Q: A phenylalanine on a helix of the target, 30S ribosomal protein S7, sits among the side chains of a 77-residue minibinder.

The target is: MNTVERLLNKLMRSEKWTGKKYSAYRVLREAFEIVAERTKQNPVQVLINAIENAAPREEVTRLKYGGIAVPKAVDVSPSRRVDVALRNIAIGATNASFKSKKPIANCLADEIMNAAKNDAASFAVNKKEEIERIAASAR

The starting binder is: DEILEEAKENLEITIEFAELYMEEVEDKDEFKAADRFRRLMENHLREFLKTGKMDVDKIKENFKEFSDDLEEVDFKR

Backbone model:
Amino acid sequence: MNTVERLLNKLMRSEKWTGKKYSAYRVLREAFEIVAERTKQNPVQVLINAIENAAPREEVTRLKYGGIAVPKAVDVSPSRRVDVALRNIAIGATNASFKSKKPIANCLADEIMNAAKNDAASFAVNKKEEIERIAASAR
Amino acid sequence: DEILEEAKENLEITIEFAELYMEEVEDKDEFKAADRFRRLMENHLREFLKTGKMDVDKIKENFKEFSDDLEEVDFKR
């Protein structure tokens, strides 16, 4: 079981979710149920595939030498790749819920499945491609 | 009414996701960006509860502002 699977299992089993964060937990469970039904696959594996496609491998950052910040393309650490992918998947799904007026769970399932296919409909995939395109130009 | 109730629930869930994100971030500028976004969403919820109206275009603008803020933080790293 990889690190992403362990994190998701922990979140889904956490007693912290039984309190004031119940709605977010329900949304995640509903999205996974939708993914499983539509893909006939383990939804955690589908999410892992989505994260792999949404994770930028290079990005631009500022490096300071002699008090001057210089933009430079750098490799993204494995841990940060996962963090950025998850962040953008969540942003894309929640933003889409206001645009389409669909339940967030449906939007989250769509974002996960689209990202798992490396589909341009995914906000997170588009963001990853933008980040990497900018990094490539800064090399 | 059901459409408005769905939009209200989506806004509440968005606030909860922002709070979860704030609990996980270690970078103080990243935390500030998430906190600003959370407060903007709470303002939208508060206005909805007072008026029954929700400014979806402004909400979408706030999502773009949040994404831009995060990219600026990432760029500074």
């Amino acid at each position: 079981m990889n690190t992403v699977e362990r994190l998701l299992n922990k979140l889904m089993r956490s007693e912290k979710w039984t309190g004031k964060k119940y709605s977010a937990y329900r949304v995640l469970r509903e999205a996974f149920e939708i993914v499983a039904e539509r893909t006939k696959q383990n939804p955690v594996q589908v999410l892992i595939n989505a994260i792999e496609n949404a994770a930028p491998r290079e990005e631009v950052t500022r490096l300071k030498y002699g008090g001057i910040a210089v933009p430079k393309a750098v490799d993204v650490s494995p841990s940060r790749r996962v963090d950025v992918a998850l962040r953008n998947i969540a942003i894309g799904a929640t933003n889409a819920s206001f645009k389409s007026k669909k339940p967030i769970a449906n939007c989250l399932a769509d974002e996960i499945m689209n990202a798992a296919k490396n589909d341009a409909a995914s906000f997170a995939v588009n963001k990853k491609e933008e980040i990497e395109r900018i990094a490539a130009s800064a090399r | 009414d059901e459409i408005l109730e769905e939009a209200k629930e989506n806004l509440e869930i968005t606030i909860e996701f922002a709070e979860l994100y704030m609990e996980e971030v270690e970078d103080k500028d990243e935390f500030k960006a998430a906190d600003r976004f959370r407060r903007l969403m709470e303002n939208h919820l508060r206005e909805f509860l007072k008026t029954g109206k929700m400014d979806v275009d402004k909400i979408k603008e706030n999502f773009k502002e949040f994404s831009d803020d995060l990219e600026e933080v990432d760029f500074k790293r």

How do they meet?

A: Binder helices 1 and 3 flank that residue, target Phe98, and the end of helix 3 reaches a target strand. All structures and outcomes here are computed predictions about the interface, not measurements. Each round makes replacements in the baseline, the best binder so far.

Q: How does Leu20→Arg alter recognition of the target?

A: Predicted recognition is about unchanged, so the baseline stays. On helix 1, leucine rests against target Lys21, while arginine lies against target Trp17. One contact seems to substitute for the other.

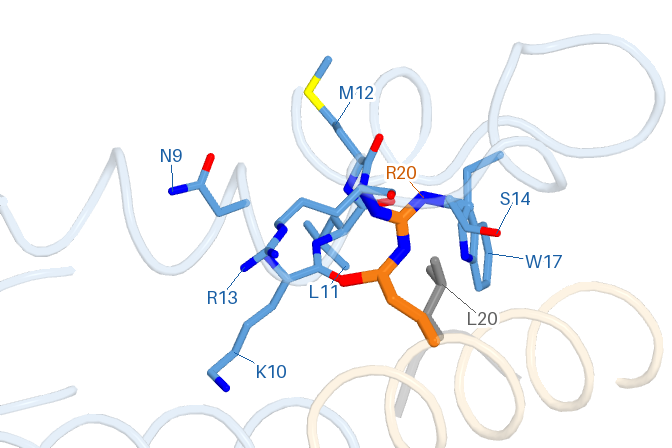
Leu20→Arg, with the old side chain gray, the new one orange, and target residues including Ser14 and Trp17 blue. Throughout, dashed lines are the polar contacts of just the one model drawn; the text goes by what most predictions agree on, which may be fewer bonds.

Q: Glu6→Gln + Lys60→Arg binds about as well as the baseline: true or false?

A: False; it is predicted to bind better and becomes the baseline. Gln6 on helix 1 keeps target Pro103 and adds target Lys102. Arg60 on helix 3 still meets target Lys99, despite their like charges, and hydrogen-bonds to the side chain and backbone of target Asn95. Arginine's extra donors may help, though neither replacement is tested alone.

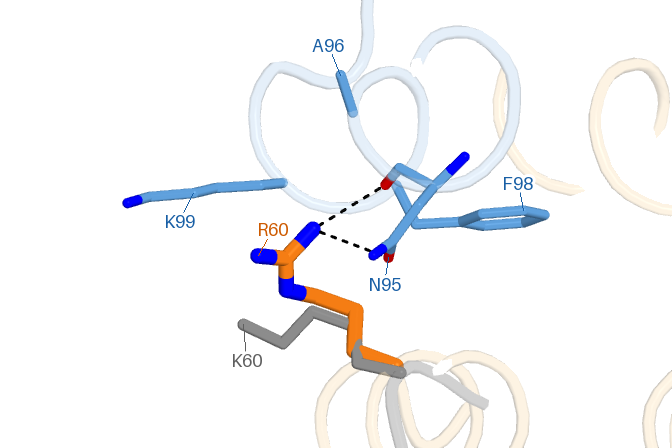
Lys60→Arg beside target Asn95, Phe98 and Lys99.

Q: Can you tell me how binding shifts, if at all, with Thr14→Gln + Glu19→Tyr + Ser67→Met?

A: Predicted binding drops sharply, and no reliable complex emerges. On helix 1, Thr14 grazes target Thr94, Phe98 and Ile104, while Glu19 pairs with target Lys21. Ser67 on helix 3 only brushes target Lys127. Added bulk or the lost salt bridge could be responsible.

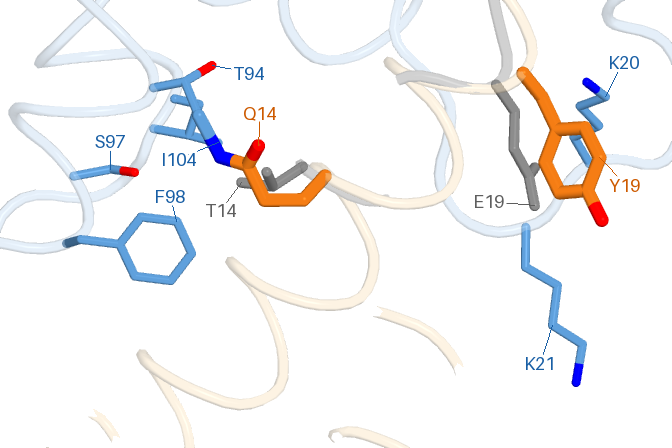
Thr14→Gln + Glu19→Tyr near target Lys21, Thr94 and Phe98.

Q: What does Glu16→Phe + Phe66→Trp + Asp74→Ser do to recognition?

A: Modelled recognition worsens greatly, leaving the binder's placement uncertain. In the baseline, Glu16 on helix 1 hydrogen-bonds to target Ser23 and Ala24. On helix 3, Phe66 covers target Ile91, and Asp74 forms salt bridges with target Arg80 and Arg87. Removing acids from this basic interface may hurt, as may the larger ring.

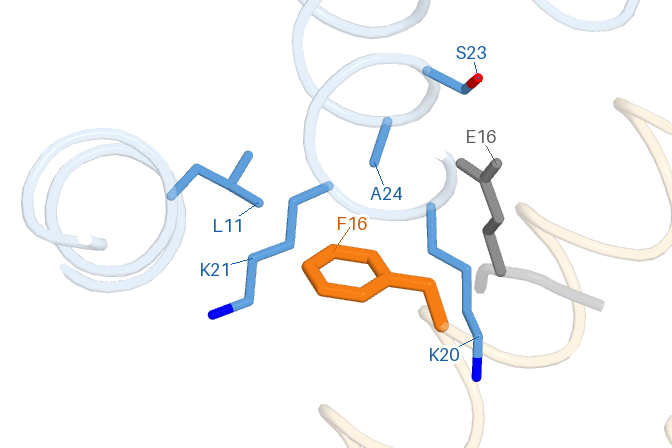
Glu16→Phe beside target Lys21, Ser23 and Ala24.

Q: Is it true that Thr14→Lys roughly matches the baseline?

A: No; its predicted binding is far worse, with no dependable arrangement of the chains. Threonine scarcely meets the target, yet this replacement alone is enough. A long, charged side chain probably fits poorly beside hydrophobic target Phe98 and Ile104, and crowding could also explain the earlier glutamine variant.

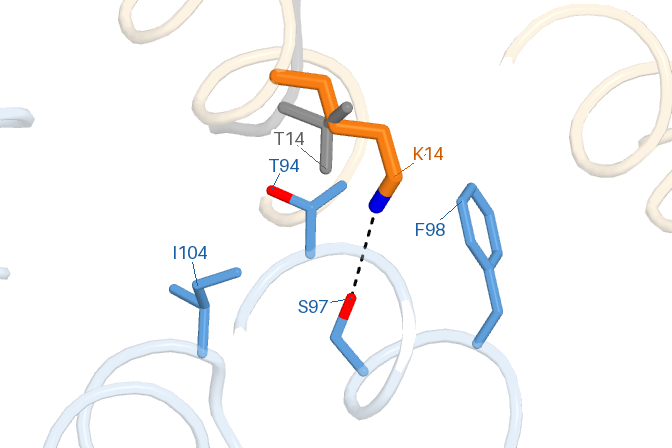
Thr14→Lys near target Thr94, Phe98 and Ile104.

Q: Does binding shift with Gln6→Glu + Arg60→Lys + Phe75→Lys?

A: It shifts far downward in the prediction, which yields no trustworthy complex. The variant undoes the earlier gain and also removes a helix 3 ring lying against target Val60, Arg62 and Pro71. Lysine plausibly suits that partly greasy, positively charged patch poorly.

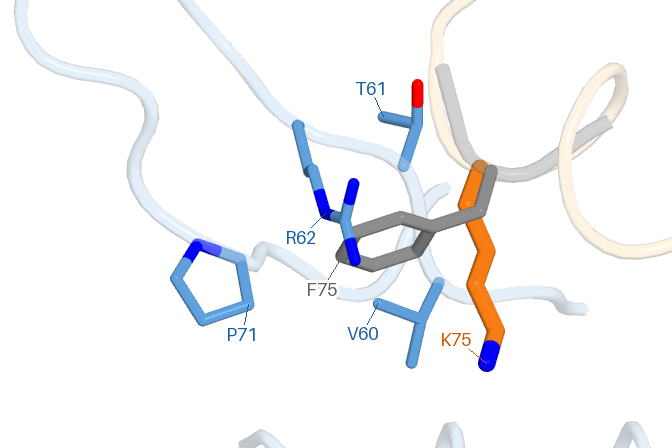
Phe75→Lys beside target Val60, Arg62 and Pro71.

Q: How does Ala7→Phe + Asn10→Val + Arg77→Ser affect recognition?

A: Computed recognition is much poorer, and the binding geometry is unresolved. On helix 1, Ala7 skims target Phe98, and Asn10 hydrogen-bonds to the target backbone at Lys102 and Ile104, which valine's side chain cannot do. The terminal Arg77 pairs with target Glu59. Either polar loss could matter, as could the new ring.

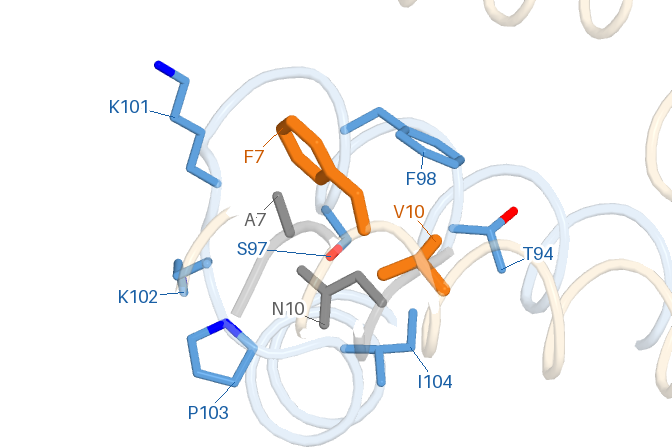
Asn10→Val + Ala7→Phe near target Phe98, Lys102 and Ile104.

Q: Phe17→Tyr + Phe75→Val and the baseline bind about equally: true or false?

A: False; the variant is expected to bind far worse and cannot be placed with confidence. Phe17 on helix 1 contacts target Ala24, Val27 and Thr94, where an added hydroxyl may be awkward to bury. Valine at binder position 75 probably covers less of the target strands than a ring does.

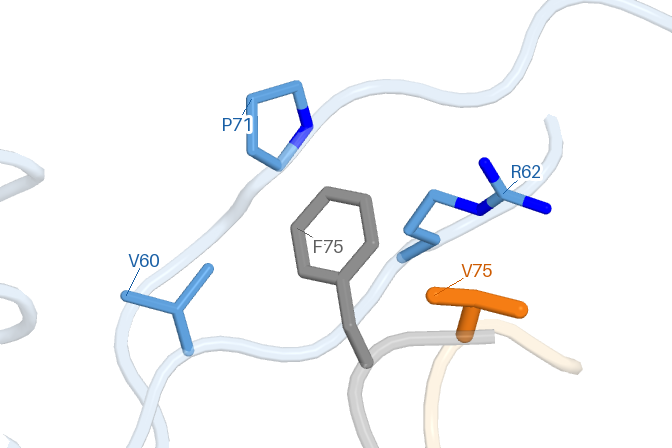
Phe75→Val laid onto the earlier design's pose, with target Val60, Arg62 and Pro71.

Q: Which way, if any, does Asn10→Tyr + Tyr21→Asp + Arg60→His move binding?

A: Steeply downward, by prediction, with no convincing fit. The replacements remove Asn10, which grips the target backbone, Tyr21 on helix 1, which leans on target Arg87, and Arg60, which bonds to target Asn95. Their shares of the loss cannot be separated.

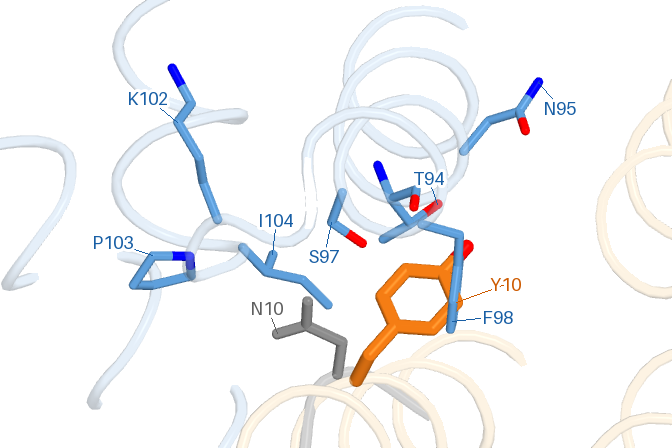
Asn10→Tyr laid onto the earlier design's pose, with target Phe98, Lys102 and Ile104.

Q: How does Leu11→Ile + Arg60→Thr + Phe75→Tyr change recognition?

A: Predicted recognition worsens. Ile11 on helix 1 still touches target Phe98, and Tyr75 retains the strand contacts. Thr60 keeps target Lys99 but loses the hydrogen bonds to target Asn95, and binder Asn10 loses its bond to target Ile104. Those missing bonds are a plausible cause.

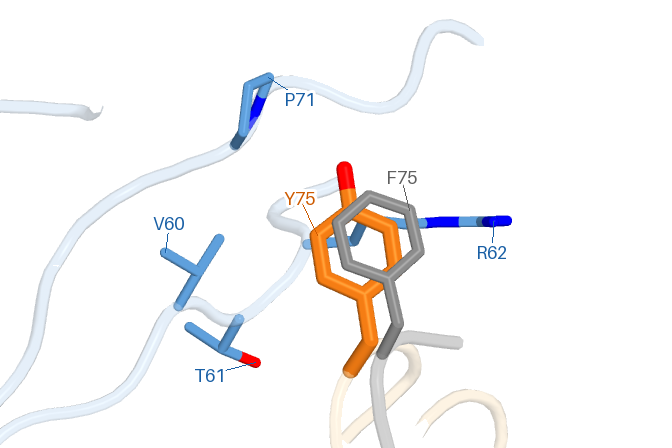
Phe75→Tyr beside target Val60, Thr61, Arg62 and Pro71.

Q: Suppose I claim that Phe17→Met + Leu20→Met + Lys76→Asn binds much like the baseline. True or false?

A: False; predicted binding is far better, and this becomes the baseline. Met17 keeps target Thr94 but gives up target Ala24 and Val27. Met20 settles against target Lys21 and Ala24, whereas the outgoing leucine only brushes target Trp17. On helix 3, Asn76 hydrogen-bonds to target Arg62, which lysine simply lies against. Flexible methionines may fit better, and a neutral amide may suit arginine better than another positive charge, but the gain belongs to the set.

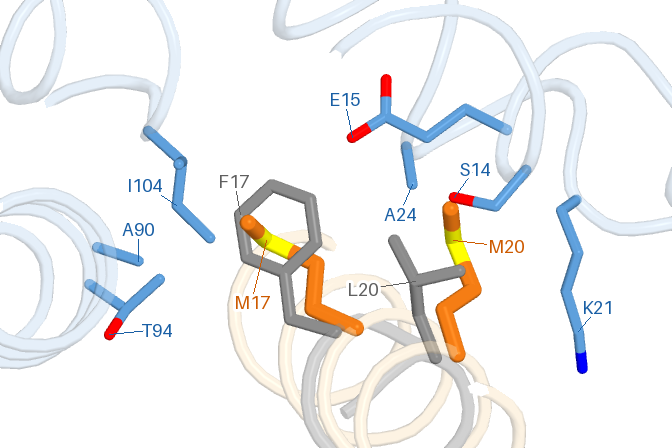
Phe17→Met + Leu20→Met near target Lys21, Ala24 and Thr94.

Q: Can you say whether binding shifts with Ala7→Leu?

A: It shifts upward in the prediction, and Leu7 joins the baseline. Alanine hardly reaches target Phe98, while leucine contacts both that ring and target Lys101. Binder Arg60 also comes to rest against the ring. The longer hydrophobic side chain probably fills spare room there.

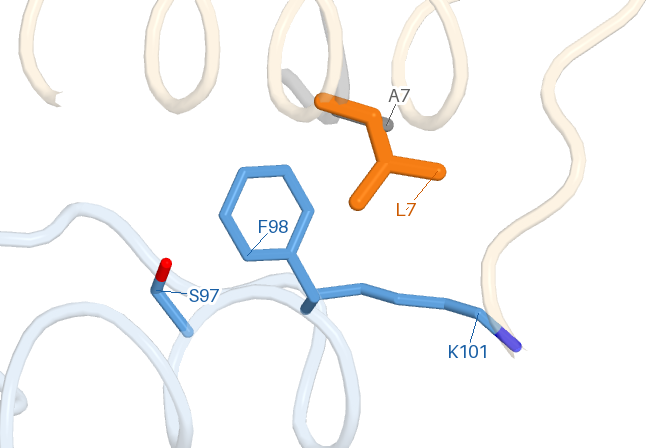
Ala7→Leu beside target Ser97, Phe98 and Lys101.

Q: What happens to recognition with Leu11→Ile + Glu16→Phe + Asp74→Ala?

A: Modelled recognition worsens. Ile11 keeps target Phe98, though binder Asn10 again loses its bond to target Ile104. Phe16 trades a hydrogen bond to the backbone of target Lys21 for packing that includes target Trp17. Ala74 forfeits the salt bridges to target Arg80 and Arg87. The new packing apparently fails to repay the polar losses.

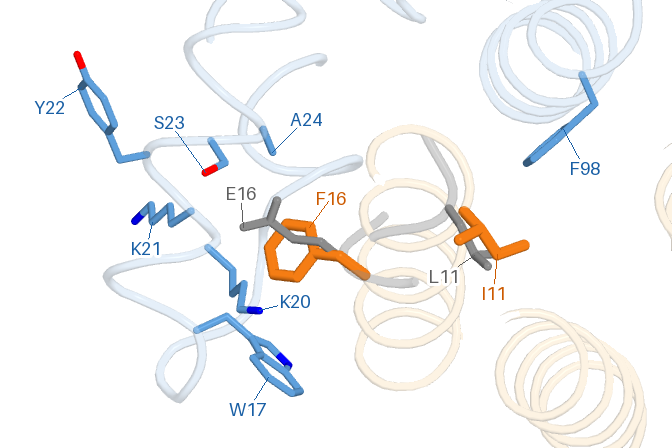
Glu16→Phe + Leu11→Ile near target Trp17, Lys21 and Phe98.

Q: True or false: Leu7→Trp + Asn10→Thr + Glu71→Gln is about level with the baseline?

A: False; computed binding is far worse. Trp7 keeps target Phe98 and bonds to target Ser97, but leaves target Lys101. Thr10 lacks asparagine's bonds to the target backbone at Lys102 and Ile104. Gln71 on helix 3 swaps a salt bridge with target Lys127 for contact with target Ile131. New polar contacts elsewhere do not appear to compensate.

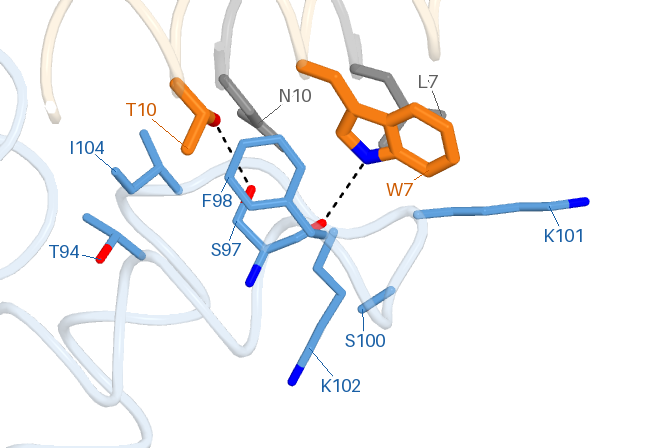
Asn10→Thr + Leu7→Trp near target Ser97, Phe98 and Lys101.

Q: How does binding move, if at all, with Leu70→Pro + Phe75→Ala + Arg77→Lys?

A: Predicted binding falls a long way, and the binder changes position. Pro70 loses leucine's contact with target Arg87, Ala75 leaves its strand patch for target Tyr65, and Lys77 finds no lasting partner. Proline may distort helix 3, compounding the loss of the ring.

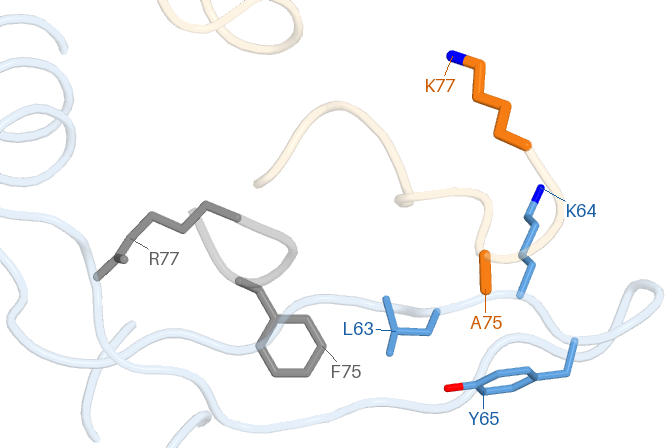
Phe75→Ala + Arg77→Lys, with the old binder laid onto the new pose, near target Leu63, Lys64 and Tyr65.

Q: How does Asp74→Glu + Phe75→Lys + Asn76→Lys alter recognition?

A: It is predicted to worsen. Glu74 preserves the salt bridges to target Arg80 and Arg87. Lys75 keeps a backbone bond to target Arg62 but brings like charge close to it and loses packing against target Val60, Thr61 and Pro71. Lys76 drops asparagine's hydrogen bond. The lysines therefore seem the likelier cause.

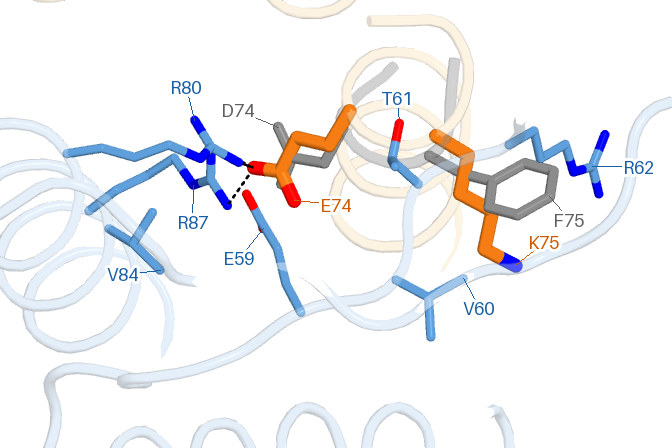
Asp74→Glu + Phe75→Lys near target Arg62, Arg80 and Arg87.

Q: Which design comes out best overall?

A: The one carrying Glu6→Gln + Ala7→Leu + Phe17→Met + Leu20→Met + Lys60→Arg + Lys76→Asn. It is predicted to bind far better than the start, with a confidently modelled interface.

Its sequence is: DEILEQLKENLEITIEMAEMYMEEVEDKDEFKAADRFRRLMENHLREFLKTGKMDVDKIRENFKEFSDDLEEVDFNR

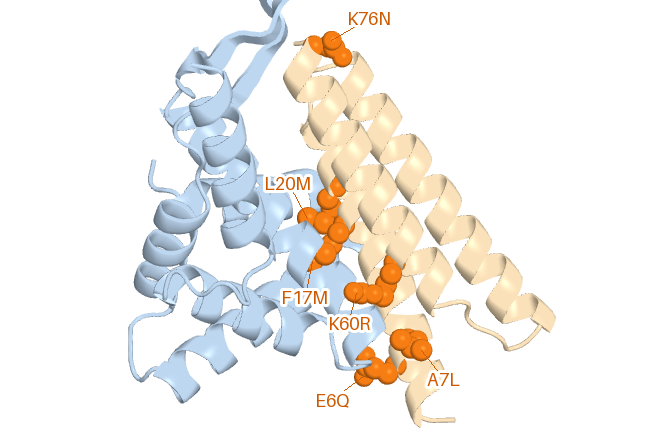
The whole final complex, with the target pale blue, the binder pale orange, and side chains that differ from the start as orange spheres.

Q: What does this target want from a binder?

A: The predictions favor a hydrophobic collar around target Phe98, made from binder Leu7, Leu11, Val56, Ile59 and Phe63. Beside it they favor hydrogen bonds, from binder Asn10 to the target backbone and from binder Arg60 to target Asn95. Acids at binder positions 9, 23, 30, 71 and 74 complement the target's lysines and arginines. At the strands, the favored binder has an aromatic ring at 75 and a neutral amide at 76, the latter supported only together with methionines at 17 and 20.

The clearest thing to avoid is lysine at binder position 14. On the less direct evidence of combined replacements, the predictions also disfavor replacing binder Asn10, shortening Arg60, removing the acid at 74, putting proline in helix 3, or placing a small or positive side chain at 75.